# Shaping a minibinder against a lipocalin-like protein

The surface this binder covers is a stretch of β-strands and neighbouring loops on a lipocalin-like domain-containing protein from Sphingobacterium. Leucine, valine and glycine lie there among charged residues, facing the two helices of a 64-residue minibinder. All structures and shifts in binding described here come from computation, not from experiment.

Target sequence: MKKAVYIMIIFVGFILSGCNKDEASKPIFEFSKDNIKQTGWKGTLRVNFKDETNEKEISLLFLDDKVGRYEYEKTQTGGFDYDVEGKLLRIWGLQSNKLEGDWMVVEFAENKLILKDELYSEQYNKTLELTRDY

Starting binder: MSRRARRRLRRNLRRLRFALEFLQELLQERRQGGAGGVNDKYIEAVQKFIADTIQRIIEILASA

Modelled complex:
Amino acid sequence: MKKAVYIMIIFVGFILSGCNKDEASKPIFEFSKDNIKQTGWKGTLRVNFKDETNEKEISLLFLDDKVGRYEYEKTQTGGFDYDVEGKLLRIWGLQSNKLEGDWMVVEFAENKLILKDELYSEQYNKTLELTRDY
Amino acid sequence: MSRRARRRLRRNLRRLRFALEFLQELLQERRQGGAGGVNDKYIEAVQKFIADTIQRIIEILASA
């Protein structure tokens, strides 16, 4: 159900883009699949739940425009699927893992990437604060 | 094999295929470009992901 809705939204957005983008060259700091694939990042995943805050070191590797690798605290690793739509980074394919979610890009620069999920919930929210590693 | 295990297997096989094809392209580019340094760390990370994924597939099959 949720996947079908995302697919339809992406498809409609693609159709509405028109036949010709009249824009300058792709900016280095625009968040896109082209600018994040083949990059590596390190930093922290912070999860706030009620009065508790949990923070873990995390590294992310974006292999191609569909697959990535994560590593928590250099002890737990795995793969994930991802997609980018505008300023939204969707991560899935992780069973019972806090990295899953629809991450809104709050800041993207040459060496900085800040992502937030559950942006409007004061009781439960997640933040990725990352710096470029490759 | 359970439905959950089949989904995990398919997902990991797809990820392995992507990573292997991607690694082959990266190694070819390194050979042609001659540049080293930071790209070698990225290539090493991809190799580790491939090894981890293979091990995960073996574990799924062994538990079936």
């Amino acid at each position: 159900m949720k996947k079908a809705v995302y697919i339809m939204i992406i498809f409609v957005g693609f159709i509405l883009s028109g036949c010709n983008k009249d824009e300058a060259s792709k900016p280095i700091f625009e968040f896109s699949k082209d600018n994040i694939k083949q990059t590596g990042w390190k930093g922290t995943l912070r999860v706030n739940f009620k009065d508790e805050t949990n923070e873990k070191e995390i590294s992310l590797l974006f292999l191609d425009d569909k697959v990535g690798r994560y590593e928590y605290e250099k002890t737990q690793t795995g793969g994930f699927d991802y997609d980018v739509e505008g300023k939204l980074l969707r991560i899935w394919g992780l069973q019972s893992n806090k990295l899953e979610g629809d991450w809104m890009v709050v800041e993207f620069a040459e060496n900085k990437l800040i992502l937030k999920d559950e942006l409007y919930s004061e009781q439960y929210n997640k933040t990725l604060e990352l710096t470029r590693d490759y | 094999m359970s439905r959950r295990a089949r989904r995990r297997l398919r997902r990991n096989l797809r990820r392995l295929r992507f990573a292997l094809e991607f690694l082959q392209e990266l190694l070819q580019e390194r050979r042609q470009g001659g540049a080293g340094g930071v790209n070698d760390k990225y290539i090493e990370a991809v190799q580790k992901f491939i090894a981890d994924t293979i091990q995960r597939i073996i574990e799924i099959l062994a538990s079936a």

From helix 1, the binder's R15 reaches the target's G79 and D81, while F18 and F22 rest on the target's V67 and L63, respectively. From helix 2, Y42 lies against the target's L61 and Y134, and F49 and D52 meet the target's R69. Every change below is made to the binder.

## 1. F18Y and F49Y

With F18Y and F49Y, the design ranks worse than the start. F18 originally touches the target's K66 and V67, and F49 covers its L63, V67, R69 and G79. The variant cannot be placed reliably. Burying a hydroxyl may be costly, but either tyrosine could be responsible.

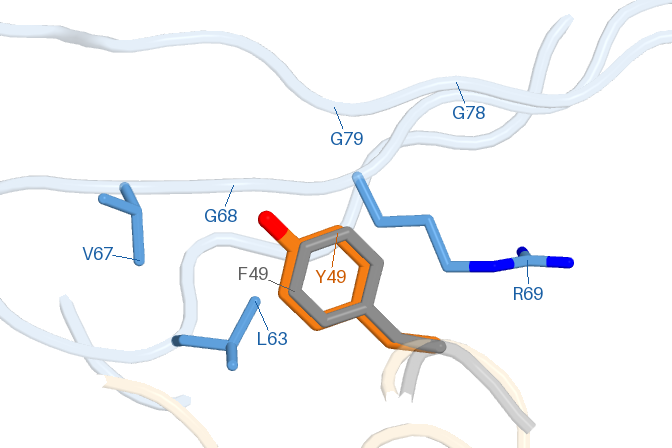
F49Y, with the old side chain gray, the new one orange, and target residues including L63, V67 and R69 blue. Dashes in these pictures mark polar contacts in a single prediction; the text follows the consensus of the predictions, so the two can differ.

## 2. F18K and F49N

F18K and F49N bring a large predicted loss against the start. Both rings that lean on the target's V67 give way to polar side chains, and no dependable binding arrangement emerges. Losing nonpolar cover over this patch is a plausible cause.

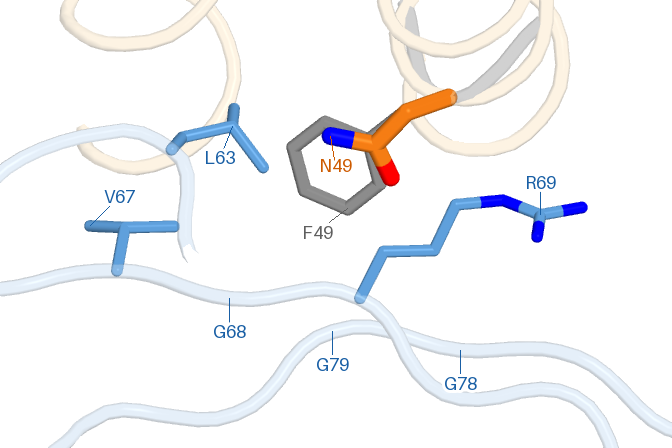
F49N, overlaid on the earlier pose, beside target L63, V67 and R69.

## 3. Y42E and V46T

Together, Y42E and V46T are expected to hurt badly. Y42 sits against the target's Q38, L61 and Y134 and hydrogen-bonds to its backbone at F62 and L63, whereas the binder's V46 only grazes the surface. The new contacts are uncertain, but glutamate may be unwelcome near the target's acidic D133.

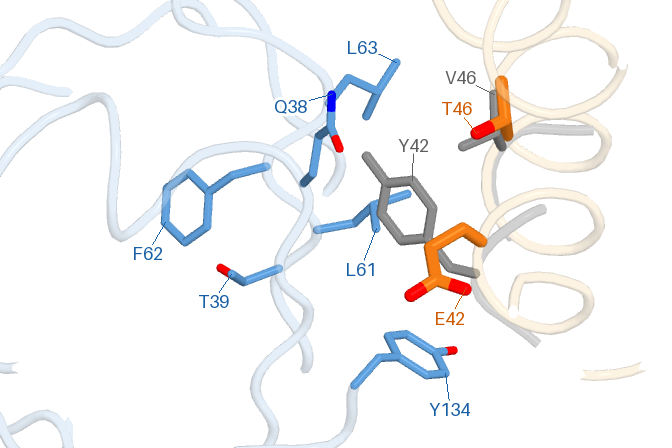
Y42E and V46T, overlaid on the earlier pose, near target Q38, L61, L63 and Y134.

## 4. D52H

D52H alone makes predicted binding much weaker, so the start remains the best design so far. The aspartate forms a salt bridge with the target's R69, which a mostly neutral, bulkier histidine is unlikely to replace. The variant has no trustworthy placement to confirm this.

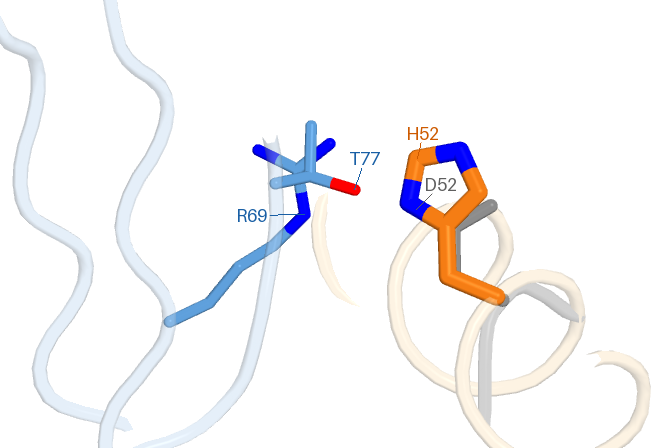
D52H, overlaid on the earlier pose, with target R69 and T77.

## 5. F18R and A45M

F18R and A45M give a predicted gain, and both are carried forward. Where alanine touches only the target's L61, methionine also reaches S59, R69, Y70 and E71. R18 gives up the ring's contacts and finds no lasting partner.

The binder shifts, bringing its F22 and L26 onto the target's Y134 and separating its R14 from the target's D81. Methionine's reach may explain the gain, although neither change is tested alone.

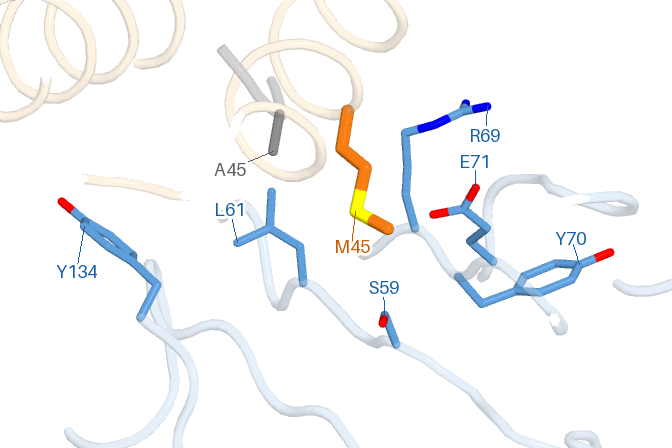
A45M among target S59, L61, R69, Y70, E71 and Y134.

## 6. Q24A and Y42K

Adding Q24A and Y42K produces a design that ranks far better and becomes the best design so far. Position 24, in helix 1, has no stable target contact before or after. Y42, by now lying against the target's G40, L61, D133 and Y134, yields to a lysine that keeps Y134 and hydrogen-bonds to the backbone of Q38.

The binder moves again: R14 regains the target's D81, and R15 regains its V67 and the G79 backbone. The benefit may therefore come partly from reseating helix 1.

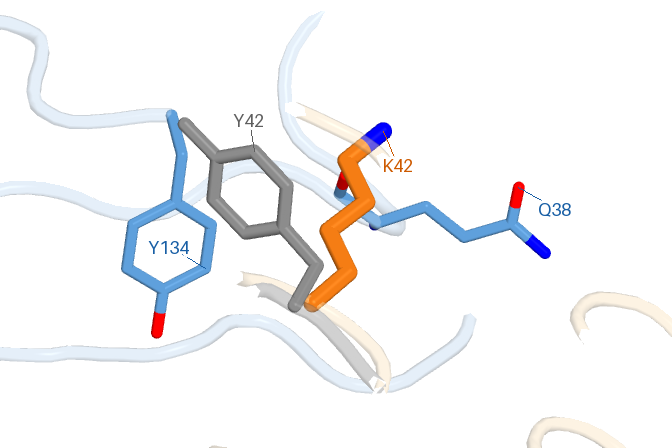
Y42K near target Q38 and Y134, with the old binder overlaid on the new pose.

## 7. K42L

K42L is predicted to destabilize the complex severely. Leucine has no side-chain donor to offer the backbone of the target's Q38, and the binder's position becomes uncertain. This single change suggests that lysine's polar, charged tip matters more here than nonpolar bulk.

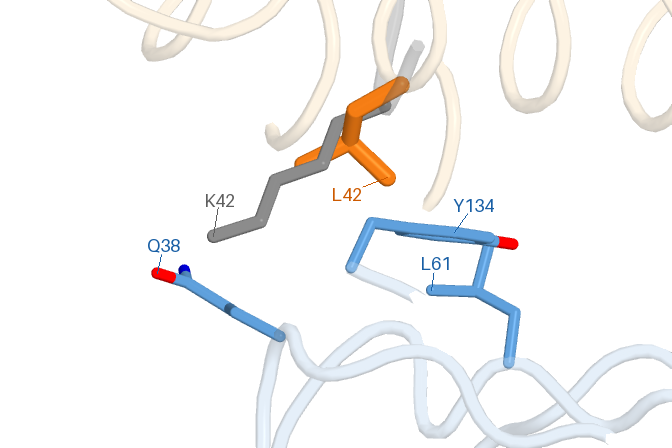
K42L, overlaid on the earlier pose, beside target Q38, L61 and Y134.

## 8. R15K

R15K causes a large predicted loss. The arginine lies across the target's V67, G79 and F80, hydrogen-bonds to the backbone of G79 and G93, and pairs with D81. Lysine preserves the charge yet gives no reliable complex. The site probably needs arginine's flat guanidinium group, which donates hydrogen bonds in several directions.

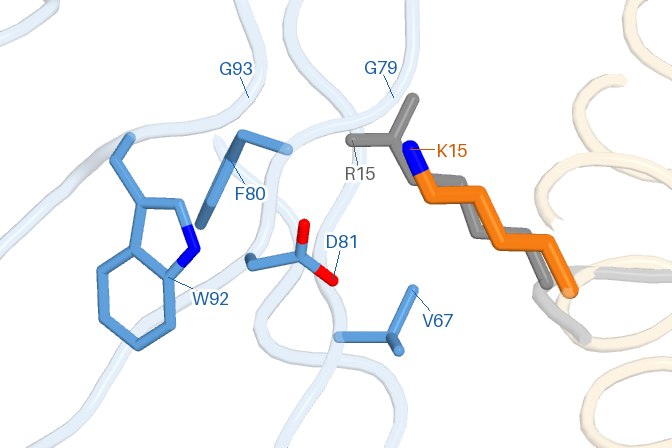
R15K with target V67, G79, F80, D81, W92 and G93.

## 9. R15A, F22M and R56E

The combination of R15A, F22M and R56E ranks worse. Alanine loses the arginine's network and merely brushes the target's L63 and V67. M22 keeps the target's Q38 and L63 and adds D64, while E56 trades contact with the target's G78 for a salt bridge to R69. The binder shifts, and its K42 loses hold. The new contacts apparently fall short of replacing the old.

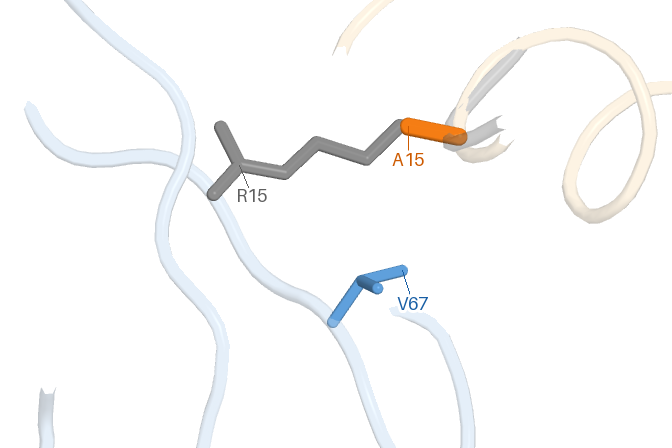
R15A beside target V67, with the old binder overlaid on the new pose.

## 10. R11H and F49T

Predicted binding is far weaker with R11H and F49T. Position 11 makes only glancing contact either way, but T49 abandons the target's L63, V67 and G79, retaining just R69. That uncovered patch is the likelier cause, and the loss comes even though the binder's D52 and R56 gain polar contacts.

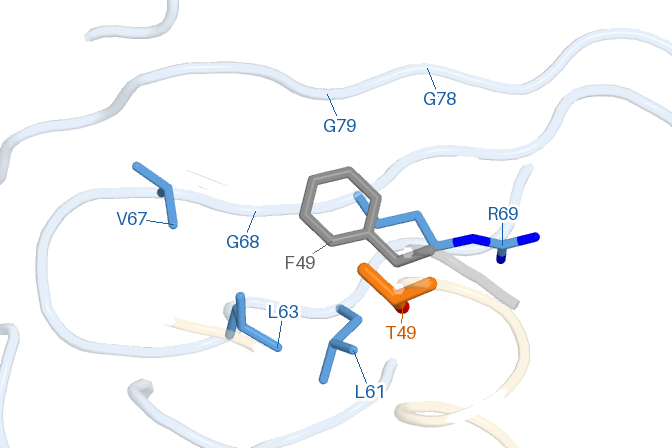
F49T over target residues including L63, V67, R69 and G79.

## 11. F49M

F49M is expected to help, and it joins the best design so far. Methionine keeps the target's L63 and R69 and exchanges V67 and G79 for G68. The binder's D52 recovers its salt bridge to the target's R69, while K41 loses its own to the target's D133. A flexible nonpolar chain may follow this surface more closely than a rigid ring.

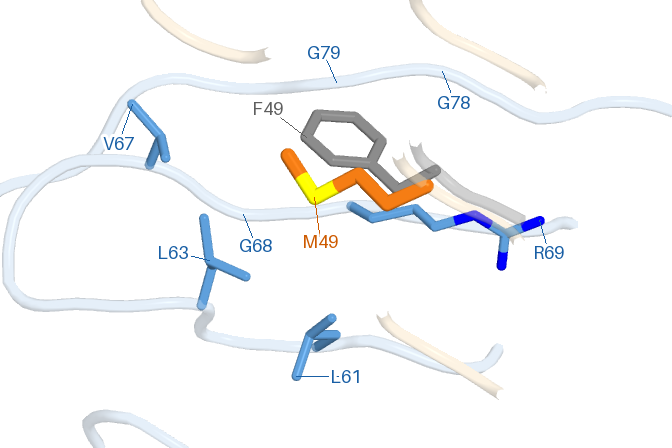
F49M over target residues including L63, G68 and R69.

## 12. K41R and K48E

K41R with K48E yields a predicted loss. Both form salt bridges, R41 with the target's D133 and E48 with its R69. However, E48 also approaches the target's like-charged E71, and M49 slips off the target's G68. These costs may outweigh the new pairs, since exposed salt bridges compete with water and often add little.

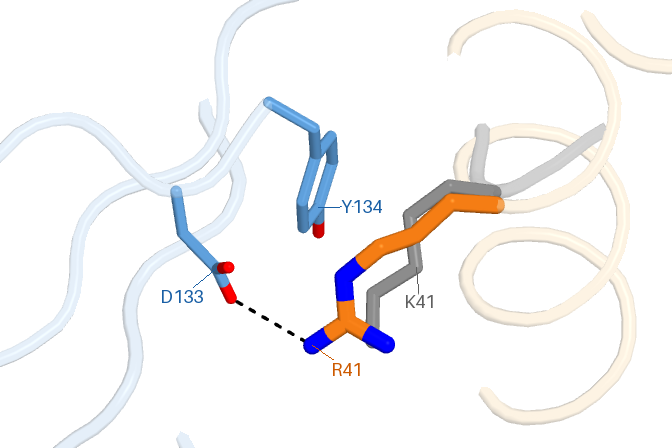
K41R beside target D133 and Y134.

## 13. R15L, A19Y and M49Y

The design carrying R15L, A19Y and M49Y ranks far worse. Leucine only skims the surface that arginine grips. Y19 adds a hydrogen bond to the target's R69, and Y49 leaves the target's L63 and G68 for L61 and Y134. The binder's R18, which has by now found the target's D65 and K66, loses both. Removing R15 is a likely contributor, given design 8, but the tyrosines may share the blame.

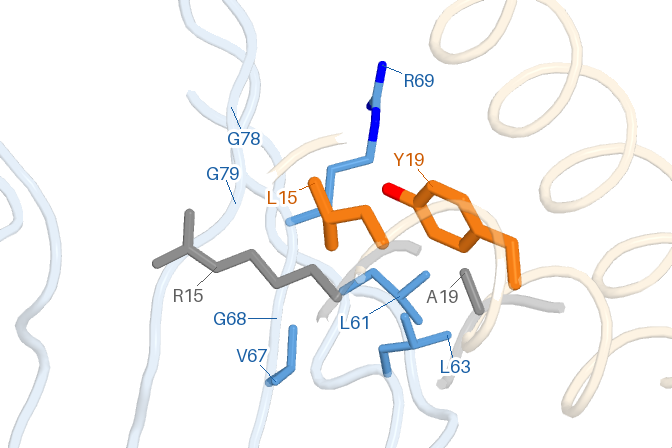
R15L and A19Y near target residues including L63, V67, R69 and G79.

## 14. K41V, K42N and D52E

K41V, K42N and D52E are predicted to destabilize the complex greatly. Beforehand, both lysines lean on the target's Y134, and D52 engages its R69 and T77. Afterwards, no pose is dependable. Asparagine may be too short to reach the target's Q38 backbone, and glutamate too long for aspartate's place, but the effects cannot be separated.

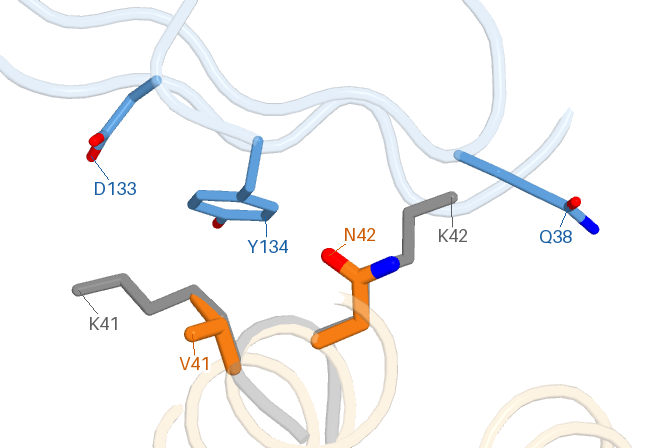
K42N and K41V, overlaid on the earlier pose, with target Q38, D133 and Y134.

## 15. F22V, G36T and N39L

Predicted binding is stronger with F22V, G36T and N39L, and all are kept. Valine touches the target's Q38 and L63 just as phenylalanine does. Position 36 in the loop and position 39 in helix 2 make no sustained target contact, and the binder's R11 loses a salt bridge to the target's D81. The contacts do not explain this gain.

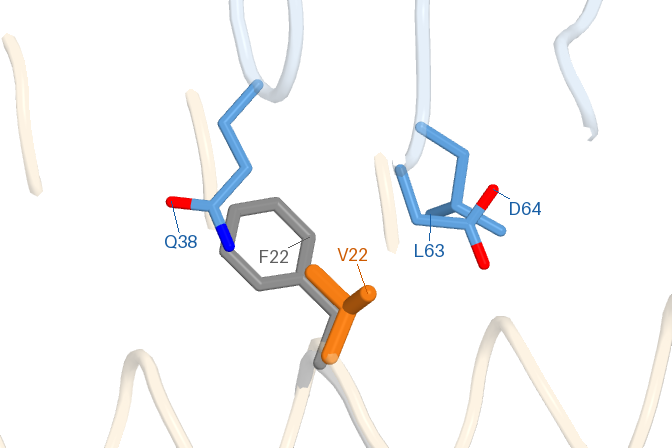
F22V beside target Q38, L63 and D64.

## 16. R14V and K48Q

R14V and K48Q leave predicted binding about the same and are not adopted. Valine gives up a salt bridge to the target's D81, while glutamine settles against its R69. The binder's R11 takes over the pairing with D81, which may offset the loss.

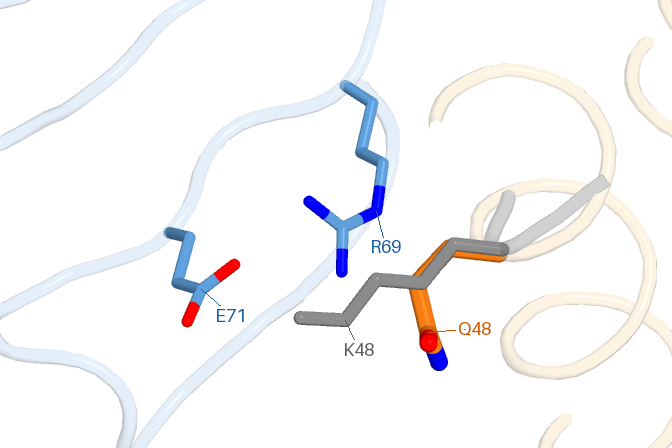
K48Q beside target R69 and E71.

## The final design and what the target wants

Design 15 is the best overall. It carries F18R, F22V, Q24A, G36T, N39L, Y42K, A45M and F49M, ranks far better than the start, and has a confidently predicted interface.

Final binder: MSRRARRRLRRNLRRLRRALEVLAELLQERRQGGATGVLDKKIEMVQKMIADTIQRIIEILASA

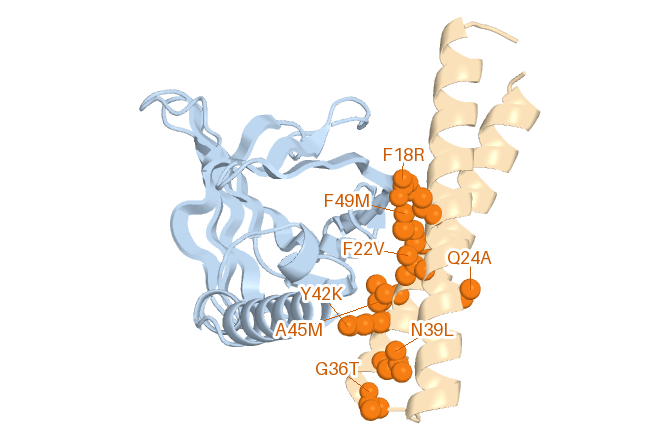
The final complex, with the target pale blue, the binder pale orange, and side chains that differ from the start as orange spheres.

The predictions favor a nonpolar centre flanked by closely fitted polar contacts. In helix 1, they favor arginine at 15, engaging the target's D81 and nearby backbone. In helix 2, they favor lysine at 42 for the target's Q38 backbone and Y134, methionine at 49 over its L63, G68 and R69, and aspartate at 52 for its R69 and T77. Each preference has support from a single change.

Arginine at 18, valine at 22 and methionine at 45 are less certain, because each arrives with other changes. In the final model, R18 pairs with the target's D64 and D65, V22 helps cover its L63, and M45 touches only its Y134.

The predictions argue against replacing R15, even with lysine, and against leucine at 42 or histidine at 52. More tentatively, they disfavor acidic or short polar residues at 42, and tyrosine or small polar residues at 49. They give no reason to add salt bridges at the rim if doing so disturbs these central contacts.